# Nanobody recognition of a strand-and-loop surface on a bacterial thioredoxin

The surface covered by the binder is a mixed one. Part of it is an exposed strand whose side chains are largely nonpolar, with one acidic residue among them. Beside it lie a polar, glutamine-rich loop and the end of a helix. A binder here must therefore supply both greasy contact and hydrogen bonds.

The target is thioredoxin from a Delongbacteria bacterium, a member of a family of small redox proteins. The binder is a nanobody, a single antibody domain that reaches its target through loops called CDRs. Residues in both chains are numbered sequentially along the sequences shown.

Target sequence: MGALHVSDKDFNKEVIKSDIPVLVDCWAEWCGPCRMVGPVIDKLADEYKGKFKITKLDVDHNRETATKYQIQSIPTMMIFVKGEVVDGFIGAHPEASIRAKLDKYIK

Starting nanobody: QVQLQESGGGLVQAGGSLRLSCAASGRTFSIAAMGWFRQAPGKEREFVAAIRWSGGSTKYVDSVKGRFTISRDNSKNTVYLEMNSLKPEDTAVYYCGAQTYSLGVLHVEAFYAYWGQGTQVTVSS

Structures and changes in binding alike were computed with a structure prediction model; nothing was measured in the lab.

In the starting model, CDR3 of the nanobody did most of the work. Its Val105, Val108 and Phe111 lay along the target strand from Val85 to Ile90, and Leu103 also touched Ile90. His107 hydrogen-bonded through its side chain to the backbone of target Val85. From CDR2, Arg52 reached target Gln70 with a hydrogen bond. Each mutant below was built on the incumbent, meaning the best design at that point.

## The Gln70 loop and the Val85–Ile90 strand

The first mutant carried R52L in CDR2. Arg52 had hydrogen-bonded to target Gln70, and leucine cannot make such a bond with its side chain. Predicted affinity fell, and the starting design remained the incumbent. The model did not place Leu52 with confidence, so its new contacts are unknown. The loss of a polar partner for Gln70 may have contributed.

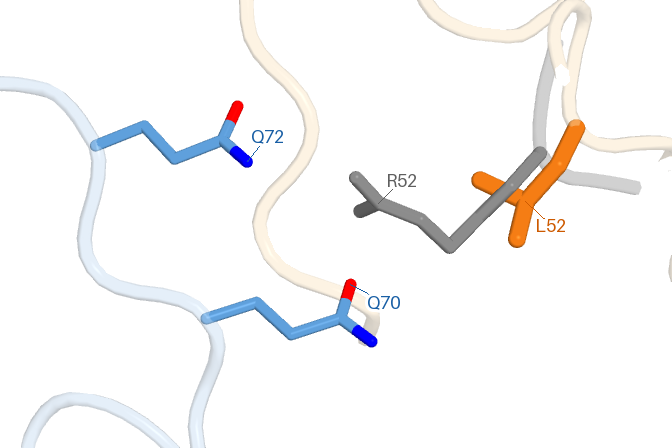
Close-up of R52L, with the old side chain in gray, the new one in orange and target residues Gln70 and Gln72 in blue. In every panel, a dashed line is a polar contact in that particular model; a bond that most other predictions lack is treated as absent in the text.

The next mutation, V108I, was a conservative one in CDR3, adding a single carbon to a side chain that rested against target Val85, Val86 and Asp87. Predicted affinity fell here too, and Val108 was kept. Ile108 had no reliable position in the model. A plausible reason is size: the space beside this strand may suit valine but not a bulkier neighbor.

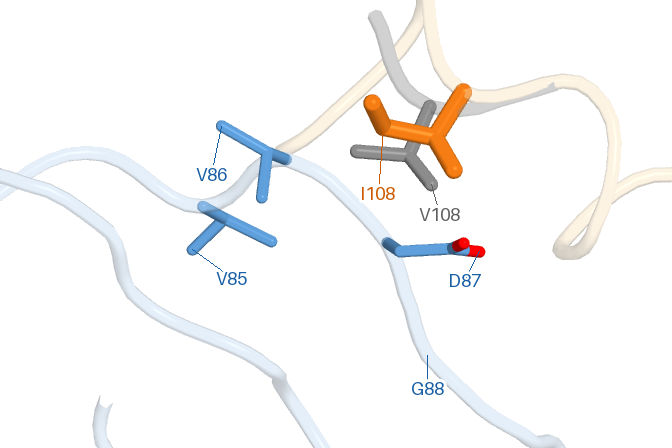
Close-up of V108I, with target residues Val85, Val86, Asp87 and Gly88.

A triple mutant then combined L103S, V108N and F111L. In the incumbent, Leu103 touched target Ile90, Val108 covered Val85 to Asp87, and Phe111 lay over Gly88, Phe89 and Ile90. Predicted affinity fell sharply, and none of the three mutations was carried forward. None of the new side chains could be located with confidence. Together the changes removed nonpolar surface and introduced two polar groups, a poor match for a largely nonpolar strand, but this mutant cannot show which change mattered most.

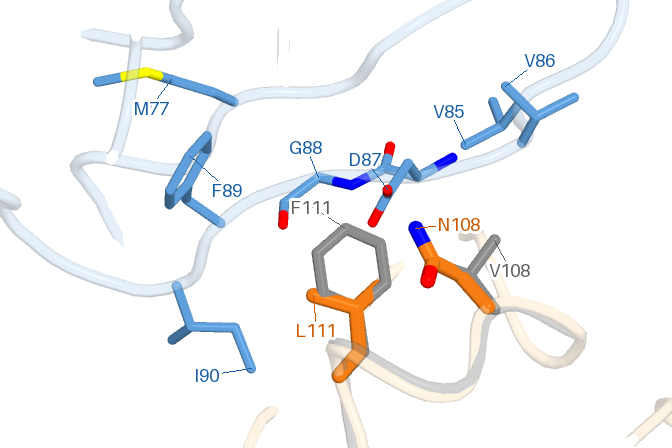
Close-up of F111L and V108N, with the variant laid onto the earlier design's pose and target residues Met77, Val85, Val86, Asp87, Gly88, Phe89 and Ile90.

## CDR2 and the target's Lys68–Ser73 segment

R52A returned to the CDR2 position and cut the arginine that bonded to Gln70 down to a single methyl group. Predicted affinity hardly moved, and the incumbent kept Arg52. Ala52 made no lasting contact with the target. The hydrogen bond to Gln70 therefore seems to have added little by itself, which also means that its loss does not fully explain the drop seen with leucine.

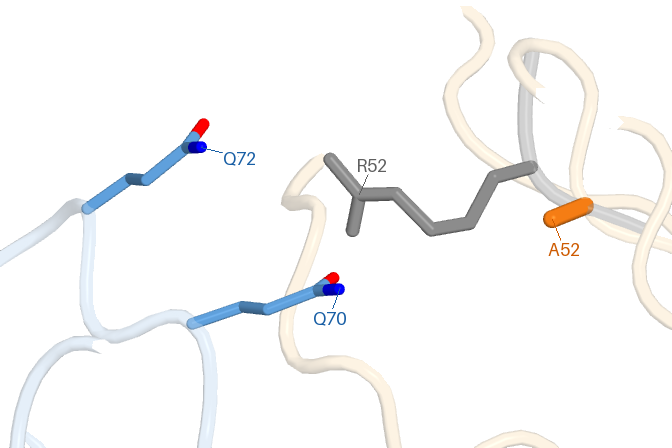
Close-up of R52A, with target residues Gln70 and Gln72.

Another triple mutant joined G55D in CDR2 with Y101H and G104R in CDR3. Before the change, neither Gly55 nor Tyr101 held a steady contact with the target, and Gly104 only grazed Tyr69 and Gln70. Predicted affinity rose, and all three mutations entered the incumbent. His101 now hydrogen-bonded to target Ser73 and packed against Ser73 and Ile90. Arg104 lay against Tyr69 and Gln70, its side chain bonding to the backbone of Lys68 while its own backbone paired with that of Tyr69. Leu103, unchanged, gained contact with Ile71. Asp55 still touched nothing steadily. The gain probably reflects the long, polar arginine and the histidine filling space that had been little used, though the three mutations were not separated.

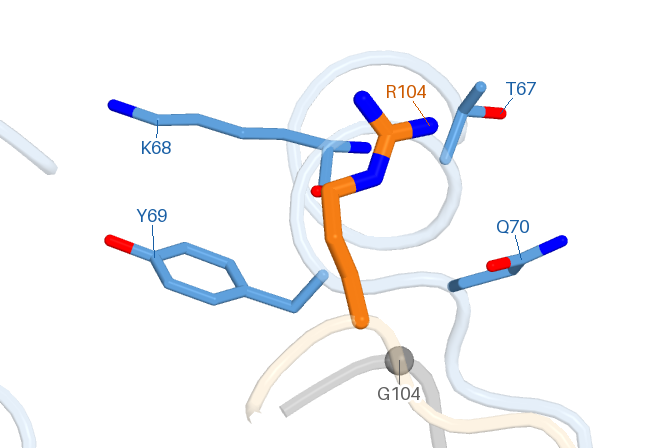
Close-up of G104R, with target residues Thr67, Lys68, Tyr69 and Gln70.

## Leu103, Val108 and Phe111 along the strand

The following mutant brought together L103R, V108N and F111M. Leu103 had been packing on target Ile71, Val108 on Val85, Val86 and Asp87, and Phe111 on Gly88, Phe89 and Ile90. Predicted affinity dropped by a large margin, and all three original residues stayed. The model gave no trustworthy placement for any of the replacements. Charge at 103 and an amide at 108 would both be expected to sit badly against nonpolar neighbors, but the contributions remain mixed.

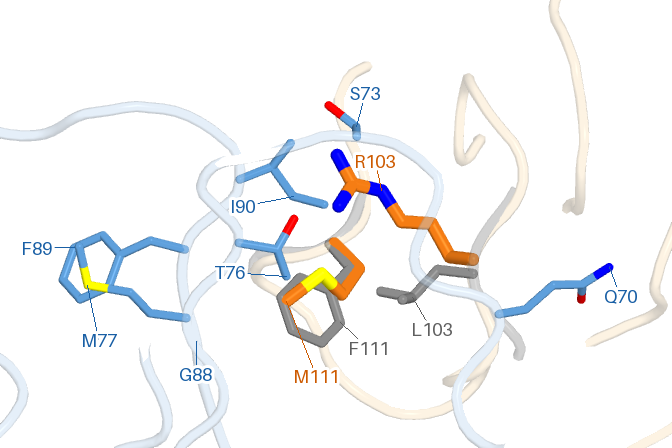
Close-up of F111M and L103R, with the variant laid onto the earlier design's pose and target residues Gln70, Ser73, Thr76, Met77, Gly88, Phe89 and Ile90.

V108N was then tested alone, replacing the valine that covered Val85, Val86 and Asp87. Predicted affinity again fell heavily, and the incumbent did not change. Asn108 could not be positioned reliably. Asparagine is close to valine in size but polar, so the likeliest problem is an amide facing a mostly nonpolar patch. This single change was enough to cause a large loss, so the two triple mutants containing it say little about their other mutations.

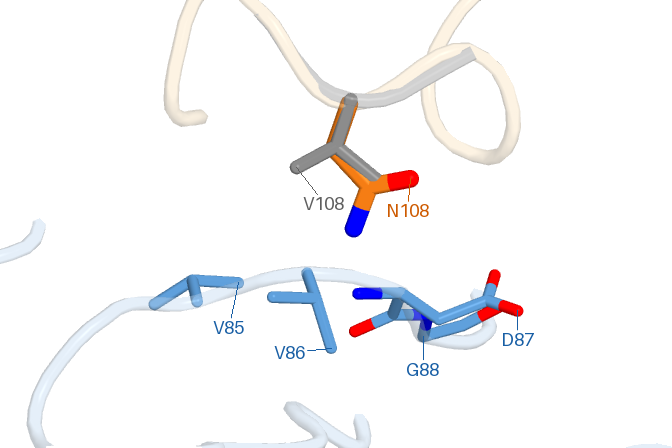
Close-up of V108N, with the variant laid onto the earlier design's pose and target residues Val85, Val86, Asp87 and Gly88.

## CDR2 beside Gln70

R52L was tried again, now in an incumbent that contained Asp55, His101 and Arg104. Arg52 was still hydrogen-bonded to Gln70. This time predicted affinity rose, and Leu52 was carried forward. The leucine only brushed Gln70, and Arg104 lost its side-chain bond to the backbone of Lys68. Those contacts do not account for the gain. What can be said is that the effect of this mutation depended on its surroundings, since the same change had been unfavorable in the starting design.

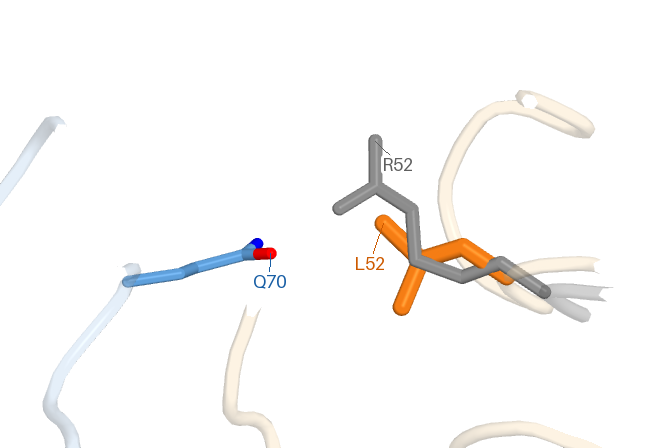
Close-up of R52L, with target residue Gln70.

S54Y placed a large aromatic ring where the small Ser54 had made slight contact with Gln70. Predicted affinity fell, and Ser54 was retained. Tyr54 held no steady contact with the target. Its bulk may simply be hard to accommodate at this edge, where a small polar side chain can sit close to the glutamine.

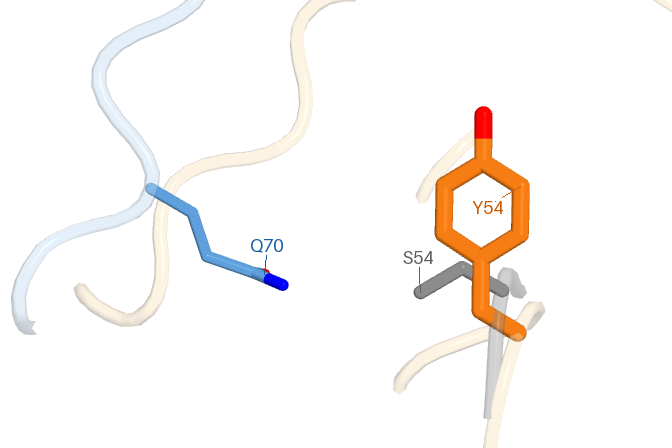
Close-up of S54Y, with target residue Gln70.

## The center of CDR3

Three mutations, H101I, V105L and H107F, were made together. His101 had packed on target Ser73 and Ile90, Val105 on Val85, and His107 had both packed on Val85 and bonded to its backbone. Predicted affinity fell by a wide margin, and the incumbent stood. All three new side chains lacked a dependable position. Isoleucine and phenylalanine cannot form side-chain hydrogen bonds, so losing the His107 bond is one possible cause, but the mutant does not single it out.

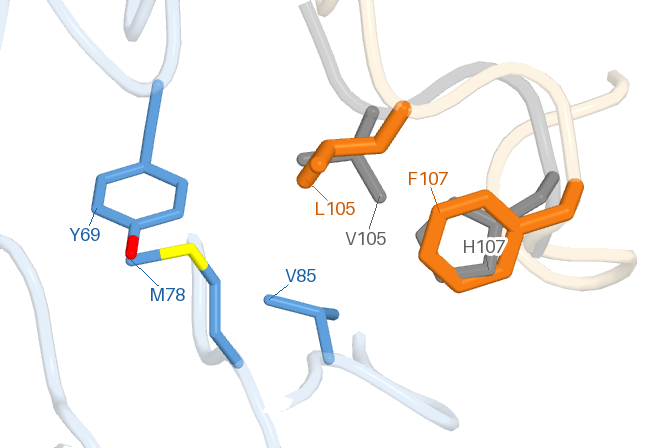
Close-up of V105L and H107F, with target residues Tyr69, Met78 and Val85.

L52F, H101R and H107N were combined next. Leu52 had merely brushed Gln70, while His101 and His107 made the contacts just described. Predicted affinity was again much lower, and nothing was carried forward. The model was unsure of all three replacements. Asparagine is polar, as histidine is, but it is smaller and has no aromatic ring, so it may not fill the same space beside Val85. The other two changes could equally have been responsible.

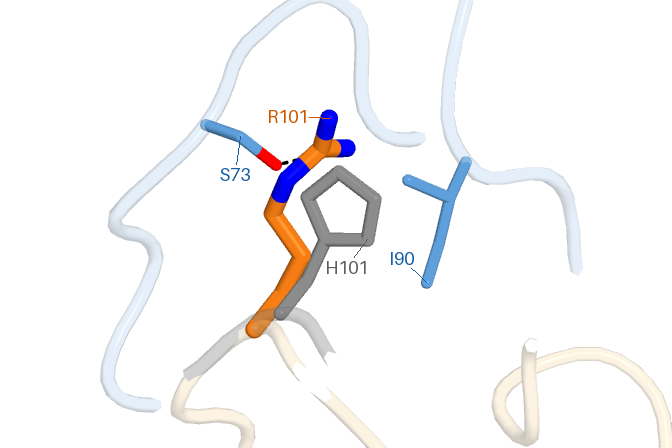
Close-up of H101R, with target residues Ser73 and Ile90.

R104P was a single mutation at the residue whose backbone paired with that of target Tyr69 and whose side chain lay against the same tyrosine. Predicted affinity collapsed, and Arg104 was kept. Pro104 had no confident placement. Proline stiffens the chain and is poorly suited to backbone hydrogen bonding, and it also lacks arginine's length and charge, so either property could explain the loss.

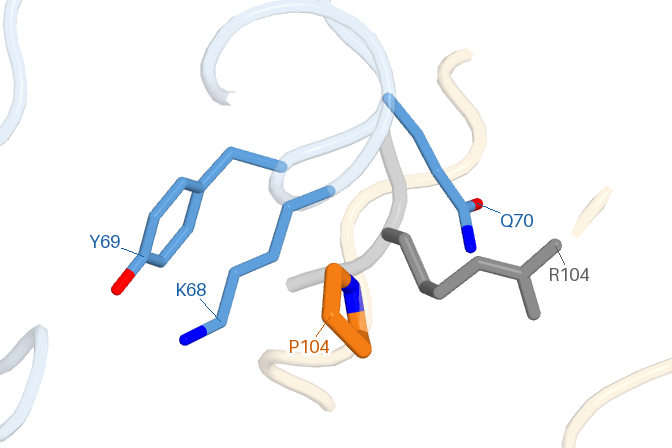
Close-up of R104P, with target residues Lys68, Tyr69 and Gln70.

R104N, V105I and V108T followed as a set. Arg104 supplied the contacts with Tyr69, Val105 packed on Val85, and Val108 covered Val85, Val86 and Asp87. Predicted affinity was far lower, and the incumbent was unchanged. None of the new residues was placed convincingly. Threonine has nearly the shape of valine but carries a hydroxyl, which may be unwelcome against this strand; the shorter asparagine and the bulkier isoleucine are equally open to suspicion.

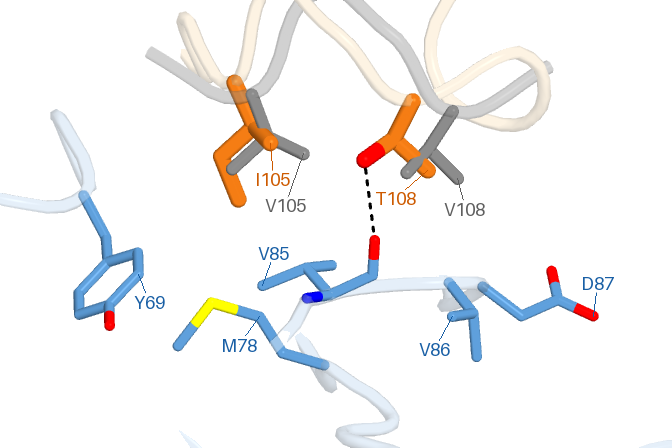
Close-up of V108T and V105I, with target residues Tyr69, Met78, Val85, Val86 and Asp87.

## Leu103 against Tyr69 and Ile71

L103P changed the leucine that by now packed on target Tyr69 and Ile71. Predicted affinity was essentially level, and the incumbent retained Leu103. Pro103 kept both contacts and added Thr76, while His101 let go of Ser73 and Ile90 and Phe111 lost its contact with Phe89. Proline is also nonpolar, which may be why the packing survived, with the losses elsewhere perhaps offsetting the gain.

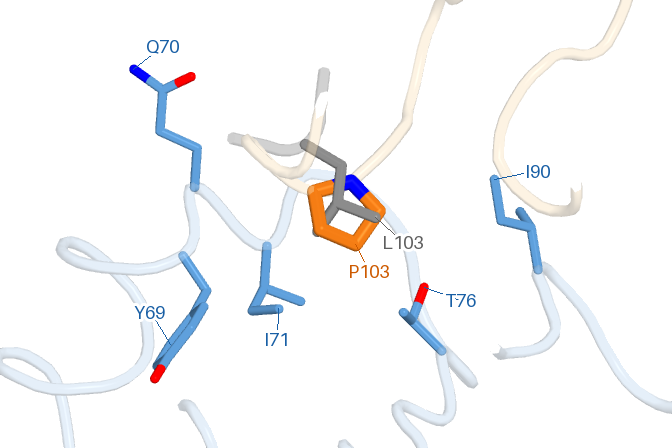
Close-up of L103P, with target residues Tyr69, Gln70, Ile71, Thr76 and Ile90.

L103H put a polar ring at the same position, in place of the leucine on Tyr69 and Ile71. Predicted affinity fell steeply, and Leu103 stayed. His103 touched only Thr76. Around it, His101 lost Ile90, Ser102 lost Gln72, and Arg104 lost its backbone pairing with Tyr69. Histidine's polarity probably makes it a weaker partner for Ile71 than a nonpolar side chain.

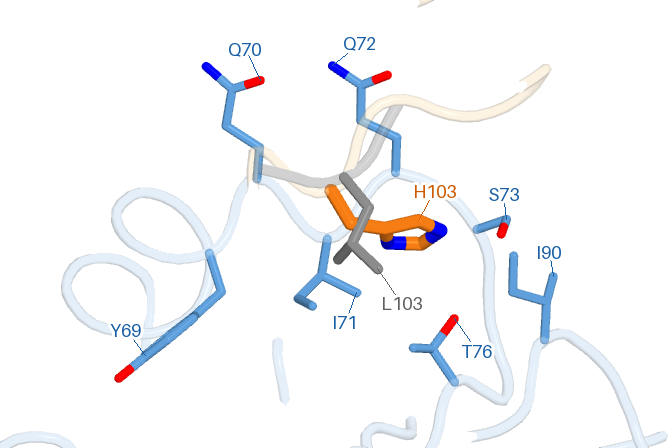
Close-up of L103H, with target residues Tyr69, Gln70, Ile71, Gln72, Ser73, Thr76 and Ile90.

## The first residues of CDR3

Q99R altered a residue near the start of CDR3 that had no steady contact with the target. Predicted affinity rose, and Arg99 joined the incumbent. The new arginine did not touch the target either. Instead, Ser102 hydrogen-bonded to Gln70 through its backbone and to Gln72 through its side chain, and Arg104 regained its bond to the backbone of Lys68. His101 gave up its packing on Ser73, and Ser102 its packing on Gln72. Any benefit was presumably indirect, but the contacts do not show how Arg99 produced it.

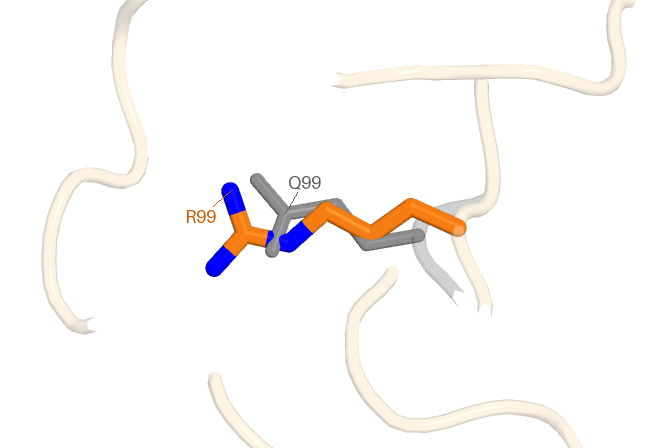
Close-up of Q99R, with no target residue close enough to be drawn.

The last incumbent was thus the best design overall, combining R52L, G55D, Q99R, Y101H and G104R. Its predicted affinity was far above that of the starting nanobody, and its interface was modelled with confidence.

Final nanobody: QVQLQESGGGLVQAGGSLRLSCAASGRTFSIAAMGWFRQAPGKEREFVAAILWSDGSTKYVDSVKGRFTISRDNSKNTVYLEMNSLKPEDTAVYYCGARTHSLRVLHVEAFYAYWGQGTQVTVSS

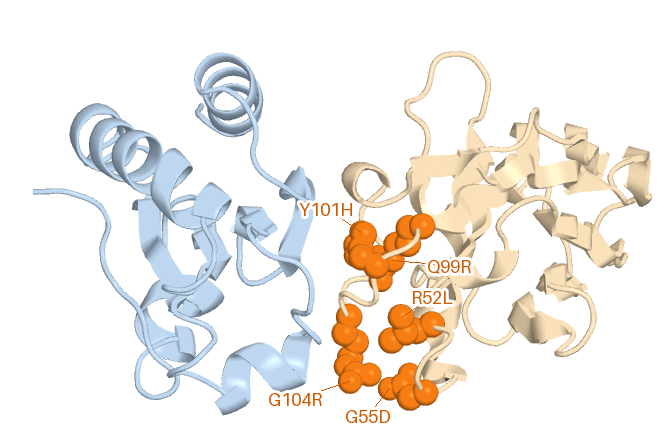
The whole final complex, with the target in pale blue, the binder in pale orange and the side chains that differ from the start as orange spheres.

## What this target wants from a binder

The predictions favor a compact nonpolar side chain against target Val85, Val86 and Asp87. Valine at 108 served best: isoleucine lowered predicted affinity and asparagine lowered it greatly. Nearby, Val105, His107 and the aromatic Phe111 are sensible residues to keep, but they were changed only in combinations, so their individual importance is unproven.

Next to Tyr69 and Ile71, position 103 calls for a nonpolar residue. Leucine and proline were about equal, while histidine was much worse. At 104, arginine can reach the Lys68 backbone and Gln70 while its own backbone pairs with Tyr69. Proline should be avoided there. His101 and Arg104 arrived together with Asp55, so their separate shares of that gain are unknown.

Around Gln70, a small polar residue such as Ser54 was preferred to tyrosine. Position 52 depended on context, with leucine favored only after other parts of the interface had changed. Arg99 is a reminder that a residue outside the contact surface can matter, even when the model does not reveal why.